Substitutions in a minibinder against a DUF3630 protein

The target is a DUF3630 domain-containing protein from Gammaproteobacteria, and the sequence used may represent a single domain of it. Its binding site consists mostly of strands, with adjoining loop and helical residues, and mixes acidic, small polar and hydrophobic side chains.

Target sequence: MSPITIQSITLVNNQITVLFDQHWFQENITTLRHLLLNNISSLCIKEMVIGADLENVRFQWLDTEFIVNFDYYSQSCWFETQGHDNLAETLALFNLLTQNNNNHV

Starting minibinder, 73 residues: SNPPEDARRYREGIAILEVEKDILYGAIHGVQEAQAEYGETPELKAALQSLFVAIQNVHVGIRELRELLAAVQ

The predicted pose of the binder on its target:
């Protein structure tokens, strides 16, 4: 079984969409979360929720709360902010995720 | 404000978005099936990206309406 990797990261409408290189299942979400978040310093997990439609993780970074959502039915994964217009912080996270992905060892 | 009227409107909005969500899942799966059969052409990638934006906005809308509904009940 080859490890799941990130195929693309895109920023559209203040949301960051991640595509993985393989079809993934609900049991993979912990691994995908670690792949995305483990290399982000000063990140604090606030809540992890398994809902009927989505699994999501609420976290804080740079004094901004984000949510990363995993929807296995559509195979989509996206980040969004909680609350007011956080364009600068979302762009900063997008750049960091892209940089971390490019530096994957 | 009219909390019972607001609650009804929020529930109606959620129901509408749930229907839209199901339609978008069908469209997304159709594009993904085409990609598996014909390859990930630029046209199919663009279509999938647009559908991802749409389904993500629907999920956000449902969450926001659920939060509004909880606040008035």
């Amino acid at each position: 079984m080859s490890p799941i990797t990130i195929q693309s990261i895109t920023l559209v409408n203040n949301q960051i969409t991640v595509l993985f290189d393989q079809h993934w299942f609900q049991e993979n979400i912990t691994t995908l979360r670690h792949l995305l978040l483990n290399n982000i310093s000063s990140l604090c997990i606030k809540e992890m929720v398994i809902g009927a439609d989505l699994e999501n993780v609420r976290f804080q970074w740079l004094d901004t709360e984000f949510i990363v959502n995993f929807d296995y039915y559509s195979q989509s994964c996206w980040f969004e902010t909680q609350g007011h217009d956080n364009l600068a912080e979302t762009l900063a996270l997008f750049n960091l995720l892209t940089q971390n992905n490019n530096n994957h060892v | 404000s009219n909390p019972p009227e607001d609650a009804r409107r929020y529930r109606e909005g959620i129901a509408i978005l749930e229907v839209e969500k199901d339609i978008l899942y069908g469209a997304i799966h159709g594009v993904q099936e085409a990609q598996a059969e014909y390859g990930e052409t630029p046209e199919l990638k663009a279509a999938l990206q647009s559908l991802f934006v749409a389904i993500q906005n629907v999920h956000v809308g449902i969450r926001e309406l659920r939060e509004l509904l909880a606040a008035v009940q």

All structures and binding outcomes described here are computational estimates, and none has been measured.

The binder meets the site with two helices. Helix 1 lies against target Asp53, Asp71, Tyr73 and Ser74, while helix 2 crosses the strands carrying Val12, Thr17, Trp78 and Glu80. Each variant is built from and compared with the template, meaning the best design up to that point.

Variant 1. What does V60R do in helix 2? Prediction: Affinity rises. Binder Val60 only grazes target Gln15, Trp78 and Glu80, whereas the longer, positively charged arginine forms a salt bridge with Glu80. Pairing with an acidic part of the target is the likely source of the gain. V60R enters the template.

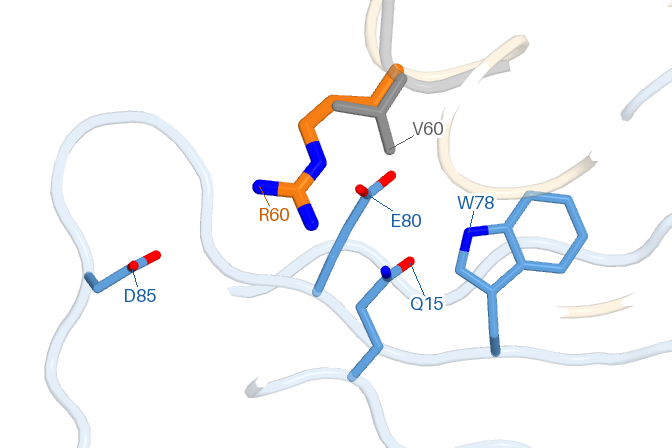
V60R is shown with target Gln15, Trp78, Glu80 and Asp85, the old side chain in gray, the new one in orange and target residues in blue. Here and below, any dashes link polar atoms that lie close in one sampled model; the text follows the consensus of the predictions, so the two can differ.

Variant 2. How do Q49M and I55L fare together in helix 2? Prediction: The pair is beneficial. Binder Gln49 scarcely reaches target Thr10, but the flexible, nonpolar Met49 rests against Thr17. Leu55, like the isoleucine before it, makes only marginal contact around target Asp71. Binder Gln56 gains packing against target Gln15, while Asn57 loses its hydrogen bond to that residue. The methionine packing may help, though neither substitution is tested alone. Both are carried forward.

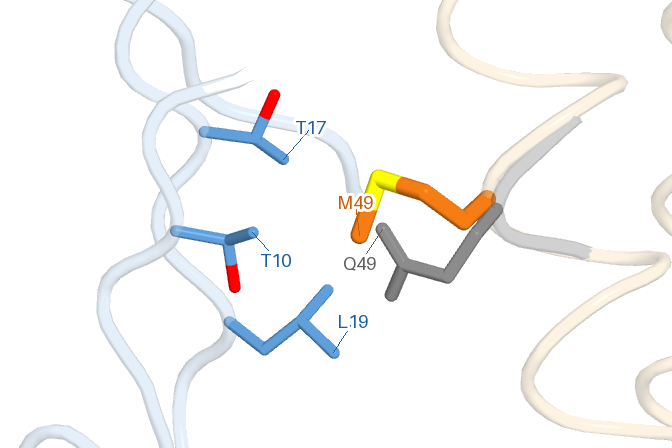
Q49M is shown beside target Thr10, Thr17 and Leu19.

Variant 3. What follows from M49Y with H59F? Prediction: Affinity falls. Binder Tyr49 trades the methionine's contact with target Thr17 for packing against Thr10 and Leu19 and a hydrogen bond to Ser8. Further along helix 2, Phe59 keeps the histidine's packing with target Leu54 and Trp78, but lies against Asp71 with no way to hydrogen-bond to it. A nonpolar ring beside a carboxylate may be costly, although either substitution could be responsible. The template is unchanged.

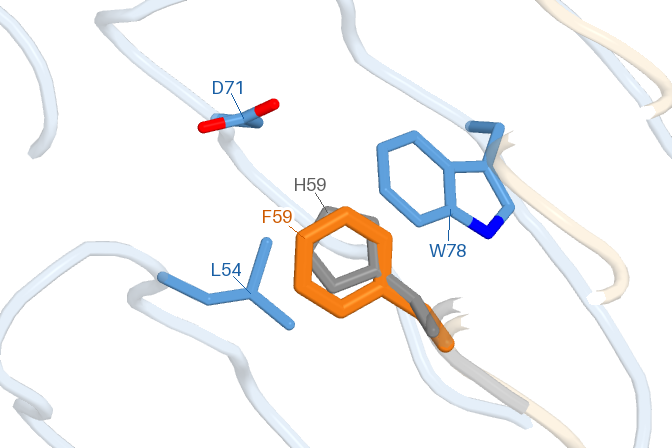
H59F is shown among target Leu54, Asp71 and Trp78.

Variant 4. What is the effect of L55H? Prediction: It is neutral. Where Leu55 only brushes the target, His55 packs against Asp71 and Trp78 and hydrogen-bonds to Asp71. Binder His59 meanwhile loses its own bond to that aspartate, so one histidine may simply be taking over from the other. The template keeps Leu55.

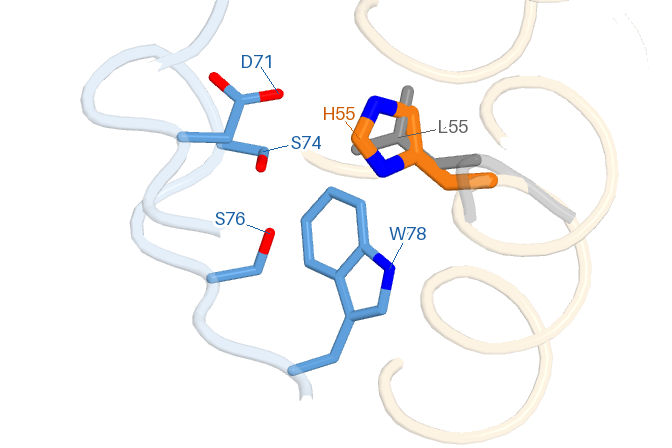
L55H is shown with target Asp71, Ser74, Ser76 and Trp78.

Variant 5. What happens with L55P and Q56M? Prediction: Affinity falls sharply. The variant cannot be placed reliably on the target, so its contacts are unknown. Proline lacks a backbone amide hydrogen and may distort helix 2, while methionine cannot reproduce the hydrogen bond from binder Gln56 to target Thr17. Either could contribute, and neither is kept.

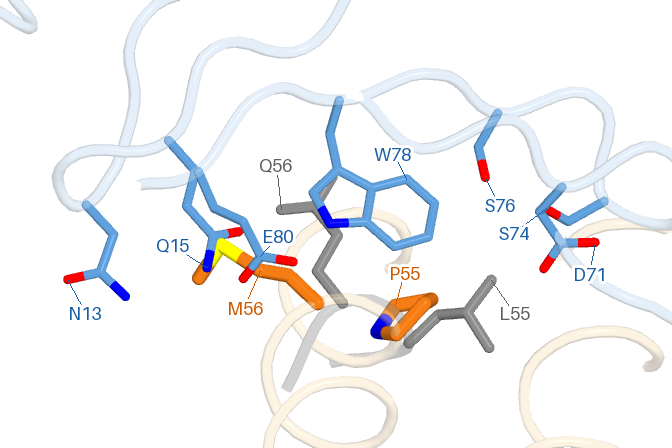
Q56M and L55P are laid onto the template's pose, near target Gln15, Asp71, Ser76 and Trp78.

Variant 6. How does the binder respond to R60E? Prediction: The substitution is deleterious. The salt bridge from binder Arg60 to target Glu80 gives way to negative charges close together, which probably repel. New contacts elsewhere, a hydrogen bond from binder Glu40 to target Gln7 and packing of binder Met49 against target Leu19, do not make up the loss. Arg60 stays.

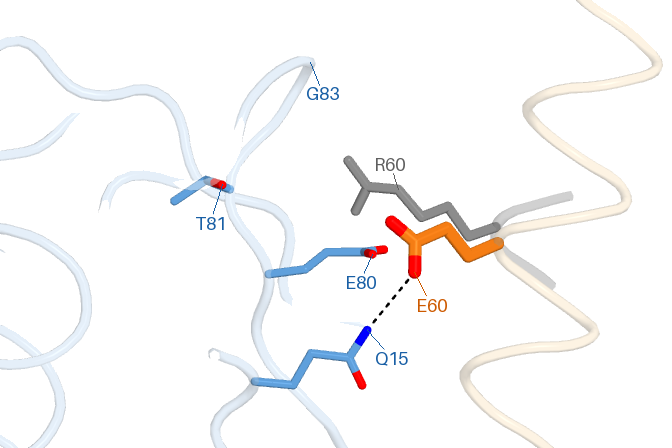
R60E is shown near target Gln15, Glu80, Thr81 and Gly83.

Variant 7. What do I28V and R60V do together? Prediction: Affinity falls. In helix 1, the smaller Val28 still sits against target Ser74, as isoleucine does. Val60 gives up the salt bridge and hardly reaches target Glu80. Since variant 1 isolates the reverse change, losing arginine probably explains at least part of the decline. Both substitutions are set aside.

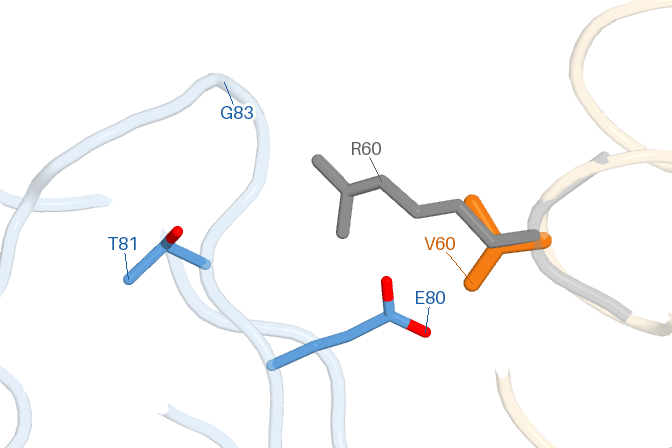
R60V is shown with target Glu80, Thr81 and Gly83.

Variant 8. What does Y25E do in helix 1? Prediction: It is strongly deleterious. Binder Tyr25 hydrogen-bonds to target Asp71 and packs against Asp71, Tyr73 and Ser74. Glutamate loses these contacts and brings a negative charge close to Asp71. Repulsion added to the loss of a well-fitted ring would explain the size of the drop. Tyr25 is retained.

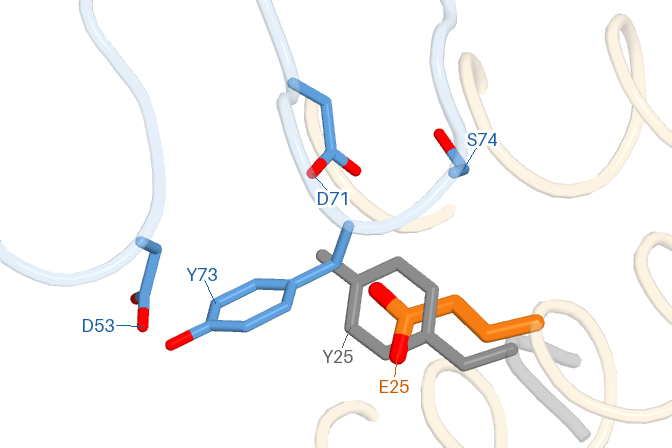
Y25E is shown beside target Asp53, Asp71, Tyr73 and Ser74.

Variant 9. How does I28H fare alongside E67S? Prediction: Affinity falls steeply. His28 still contacts target Ser74, and Ser67 in helix 2 gives up only a glancing contact with target Gln82. The larger changes lie elsewhere: binder His29 and Gln32 lose their hydrogen bonds to the target backbone at Tyr73 and Ser74, and binder His59 loses its bond to Asp71. The polar histidine ring may unsettle helix 1, but its effect cannot be separated from that of E67S. Neither is adopted.

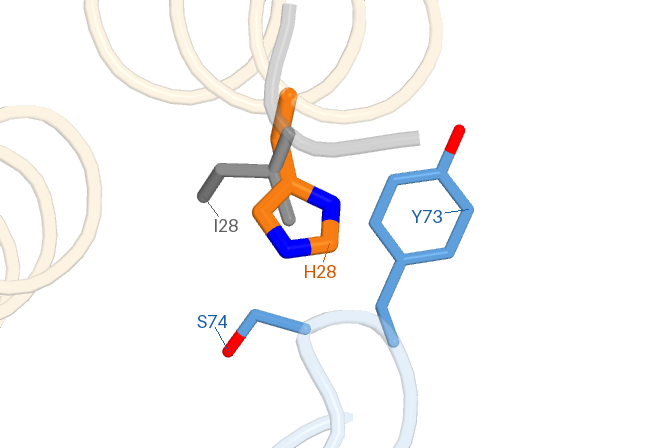
I28H is shown next to target Tyr73 and Ser74.

Variant 10. What comes of V53W with H59M? Prediction: The combination is deleterious. In helix 2, Val53 rests against target Val12, while the bulkier Trp53 meets the loop residue Asn13. Met59 preserves packing with target Leu54 and Trp78 but lacks the histidine's hydrogen bond to Asp71. Nearby contacts also shift, with binder Asn57 regaining its bond to target Gln15 as Gln56 loses its packing there. These mixed changes point to no single cause, and the template stands.

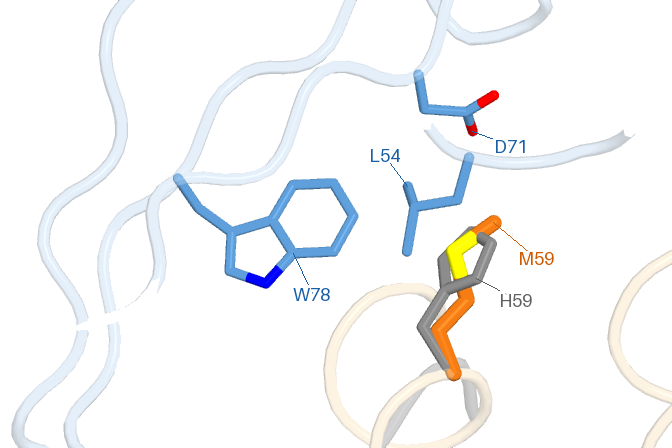
H59M is shown with target Leu54, Asp71 and Trp78.

Variant 11. What is the effect of L55S plus Q56N? Prediction: Affinity falls. Ser55 has no persistent target contact, though leucine has little to lose. The shorter Asn56 still packs against target Gln15 and Trp78, but hydrogen-bonds to Gln15 in place of Thr17. Glutamine's reach may matter, and both new residues also favor helices less than those they replace. The pair is not kept.

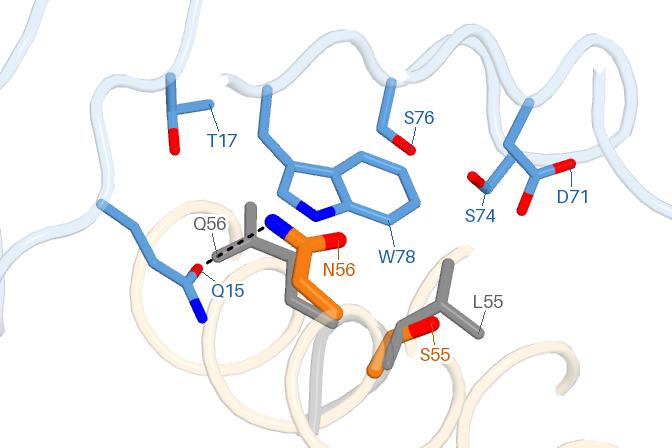
Q56N and L55S are shown with target Gln15, Thr17, Asp71 and Trp78.

Variant 12. What happens when Y25E is paired with L55I? Prediction: The pair is strongly deleterious. No dependable bound arrangement emerges, so the new contacts cannot be described. Y25E causes a large predicted loss by itself in variant 8, whereas L55I restores the starting residue. Replacing the tyrosine beside target Asp71 with an acid is therefore the likelier cause. The template is unchanged.

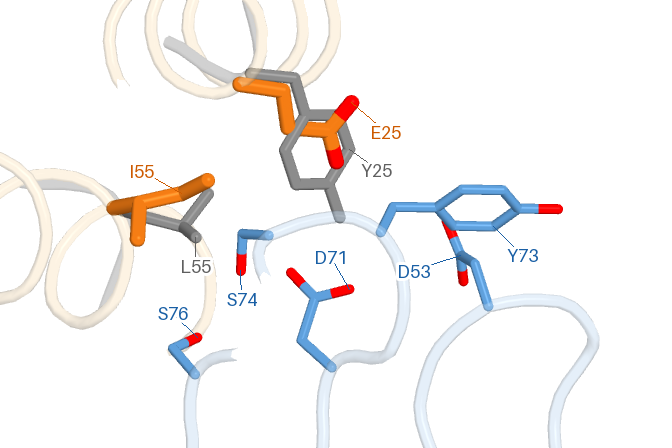
Y25E and L55I are superimposed on the template's pose, beside target Asp71, Tyr73, Ser74 and Ser76.

Variant 13. How do H29I and R63Q affect the design? Prediction: Affinity falls sharply. In the template, binder His29 packs against target Tyr73 and hydrogen-bonds to its backbone, while Arg63 in helix 2 lies against target Ile67 and forms a salt bridge with Glu80. The variant's placement is too uncertain to give contacts. Isoleucine has no polar side chain and glutamine no charge, so both helices may lose an anchor. Neither substitution is retained.

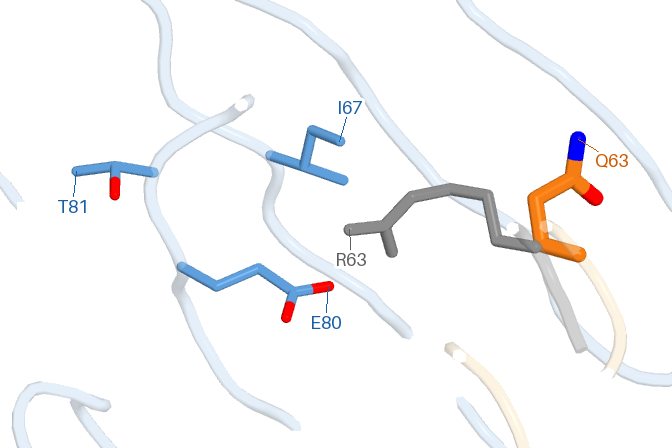
R63Q is shown with target Ile67, Glu80 and Thr81.

Variant 14. What follows from F52L with L55N in helix 2? Prediction: Affinity rises. Leu52 keeps the phenylalanine's contact with target Ser76 but not with Leu19, and Asn55, like leucine, only skims target Asp71. Binder Asn57 regains its hydrogen bond to target Gln15, while Gln56 stops packing there and binder His59 loses its bond to Asp71. These contacts do not readily explain the gain, though they suggest that the His59 bond is dispensable in this setting. Both substitutions join the template.

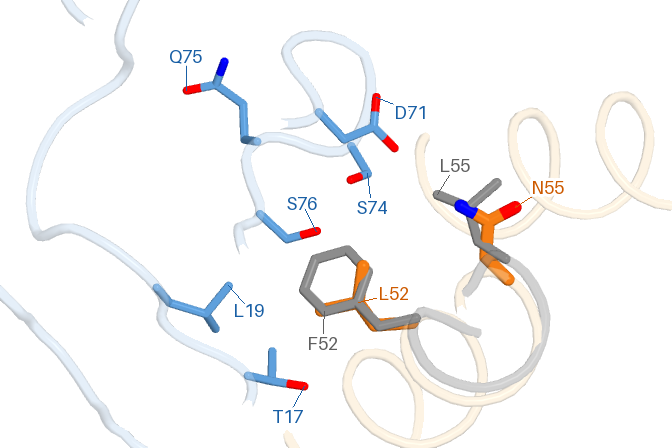
F52L and L55N are shown near target Leu19, Asp71, Ser74 and Ser76.

Variant 15. What does Q56W do? Prediction: It is strongly deleterious. Trp56 packs against target Gln15 and Trp78 but loses the glutamine's hydrogen bond to Thr17. Binder Asn57 also loses its bond to target Gln15, and Arg63 its packing against target Ile67, although Asn55 gains a bond to target Asp71. The large ring probably crowds a spot better suited to a slender polar side chain. Gln56 stays.

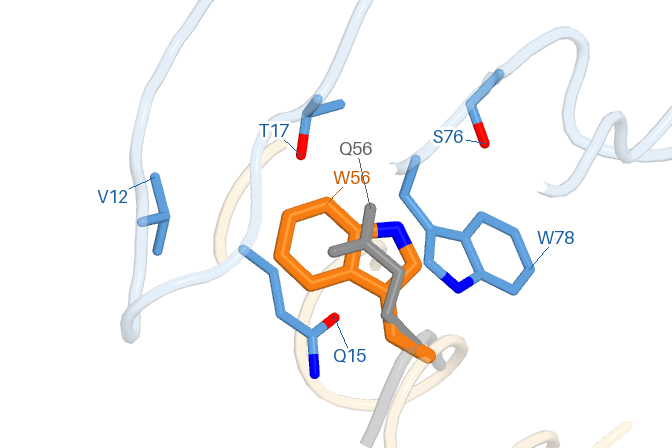
Q56W is shown among target Val12, Gln15, Thr17, Ser76 and Trp78.

Variant 16. How does Y25I fare? Prediction: Affinity falls. Ile25 maintains packing with target Tyr73 and Ser74 but loses the tyrosine's packing and hydrogen bond with Asp71. A new bond from binder Asn55 to that aspartate does not compensate. The penalty is milder than for Y25E on the earlier template, plausibly because isoleucine preserves some packing and adds no negative charge. The template keeps Tyr25.

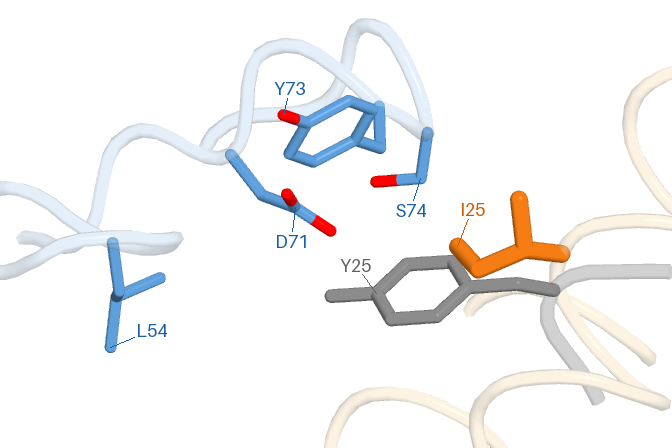
Y25I is shown with target Leu54, Asp71, Tyr73 and Ser74.

Variant 17. What do Q32Y and E40N do together? Prediction: Affinity is essentially unchanged. Tyr32 in helix 1 preserves the glutamine's hydrogen bond to the backbone of target Ser74 and adds packing against Gln75. In the binder's loop, Asn40 loses the glutamate's faint contact with target Gln7. Binder Asn55 also gains a hydrogen bond to target Asp71, yet the added contacts bring no net advantage. Neither substitution is carried forward.

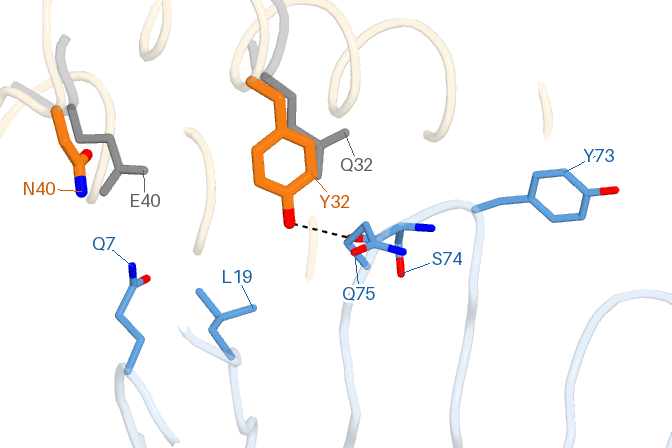
Q32Y and E40N are shown with target Gln7, Tyr73, Ser74 and Gln75.

The best design overall is variant 14, which carries Q49M, F52L, I55N and V60R relative to the start and is predicted to bind far better.

Final sequence: SNPPEDARRYREGIAILEVEKDILYGAIHGVQEAQAEYGETPELKAALMSLLVANQNVHRGIRELRELLAAVQ

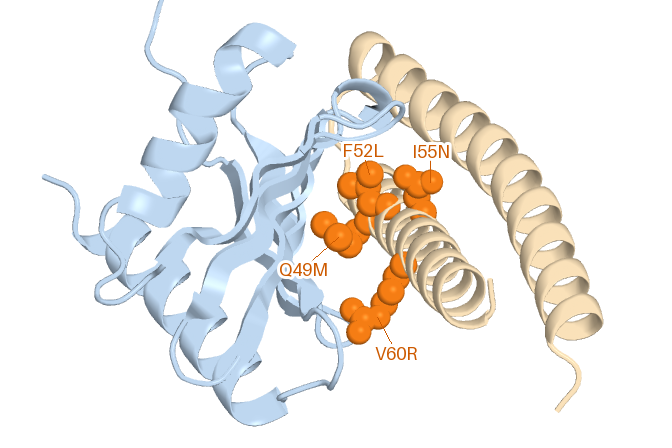
The final complex is shown with the target in pale blue, the binder in pale orange and the side chains that differ from the start as orange spheres.

What does this target want from a binder? On helix 1, the predictions favor tyrosine at position 25, combining ring packing against target Tyr73 and Ser74 with a hydrogen bond to Asp71. The favored design supports it with Ile28 against target Ser74, and with side chains at 29 and 32 that hydrogen-bond to the target backbone. Evidence for these supporting positions comes only from paired substitutions, and position 32 appears to accept glutamine or tyrosine.

On helix 2, the predictions favor positive charge facing the target's acidic patch. In the final model, binder Arg60 pairs with target Asp85, having earlier paired with Glu80, and Arg63 pairs with Glu80. Glutamine suits position 56, where it reaches target Thr17 while lying against Trp78. Binder Met49, Leu52, Val53 and His59 supply packing, though their individual contributions are not isolated. Position 55 makes little contact in the final model and can be polar.

The predictions argue against acidic residues at binder positions 25 and 60, isoleucine at 25 and tryptophan at 56. Less directly, they caution against proline within helix 2, histidine at 28, and removing the polar groups at 29 and 63 together. Extra contacts alone do not ensure higher predicted affinity, particularly when they displace existing ones.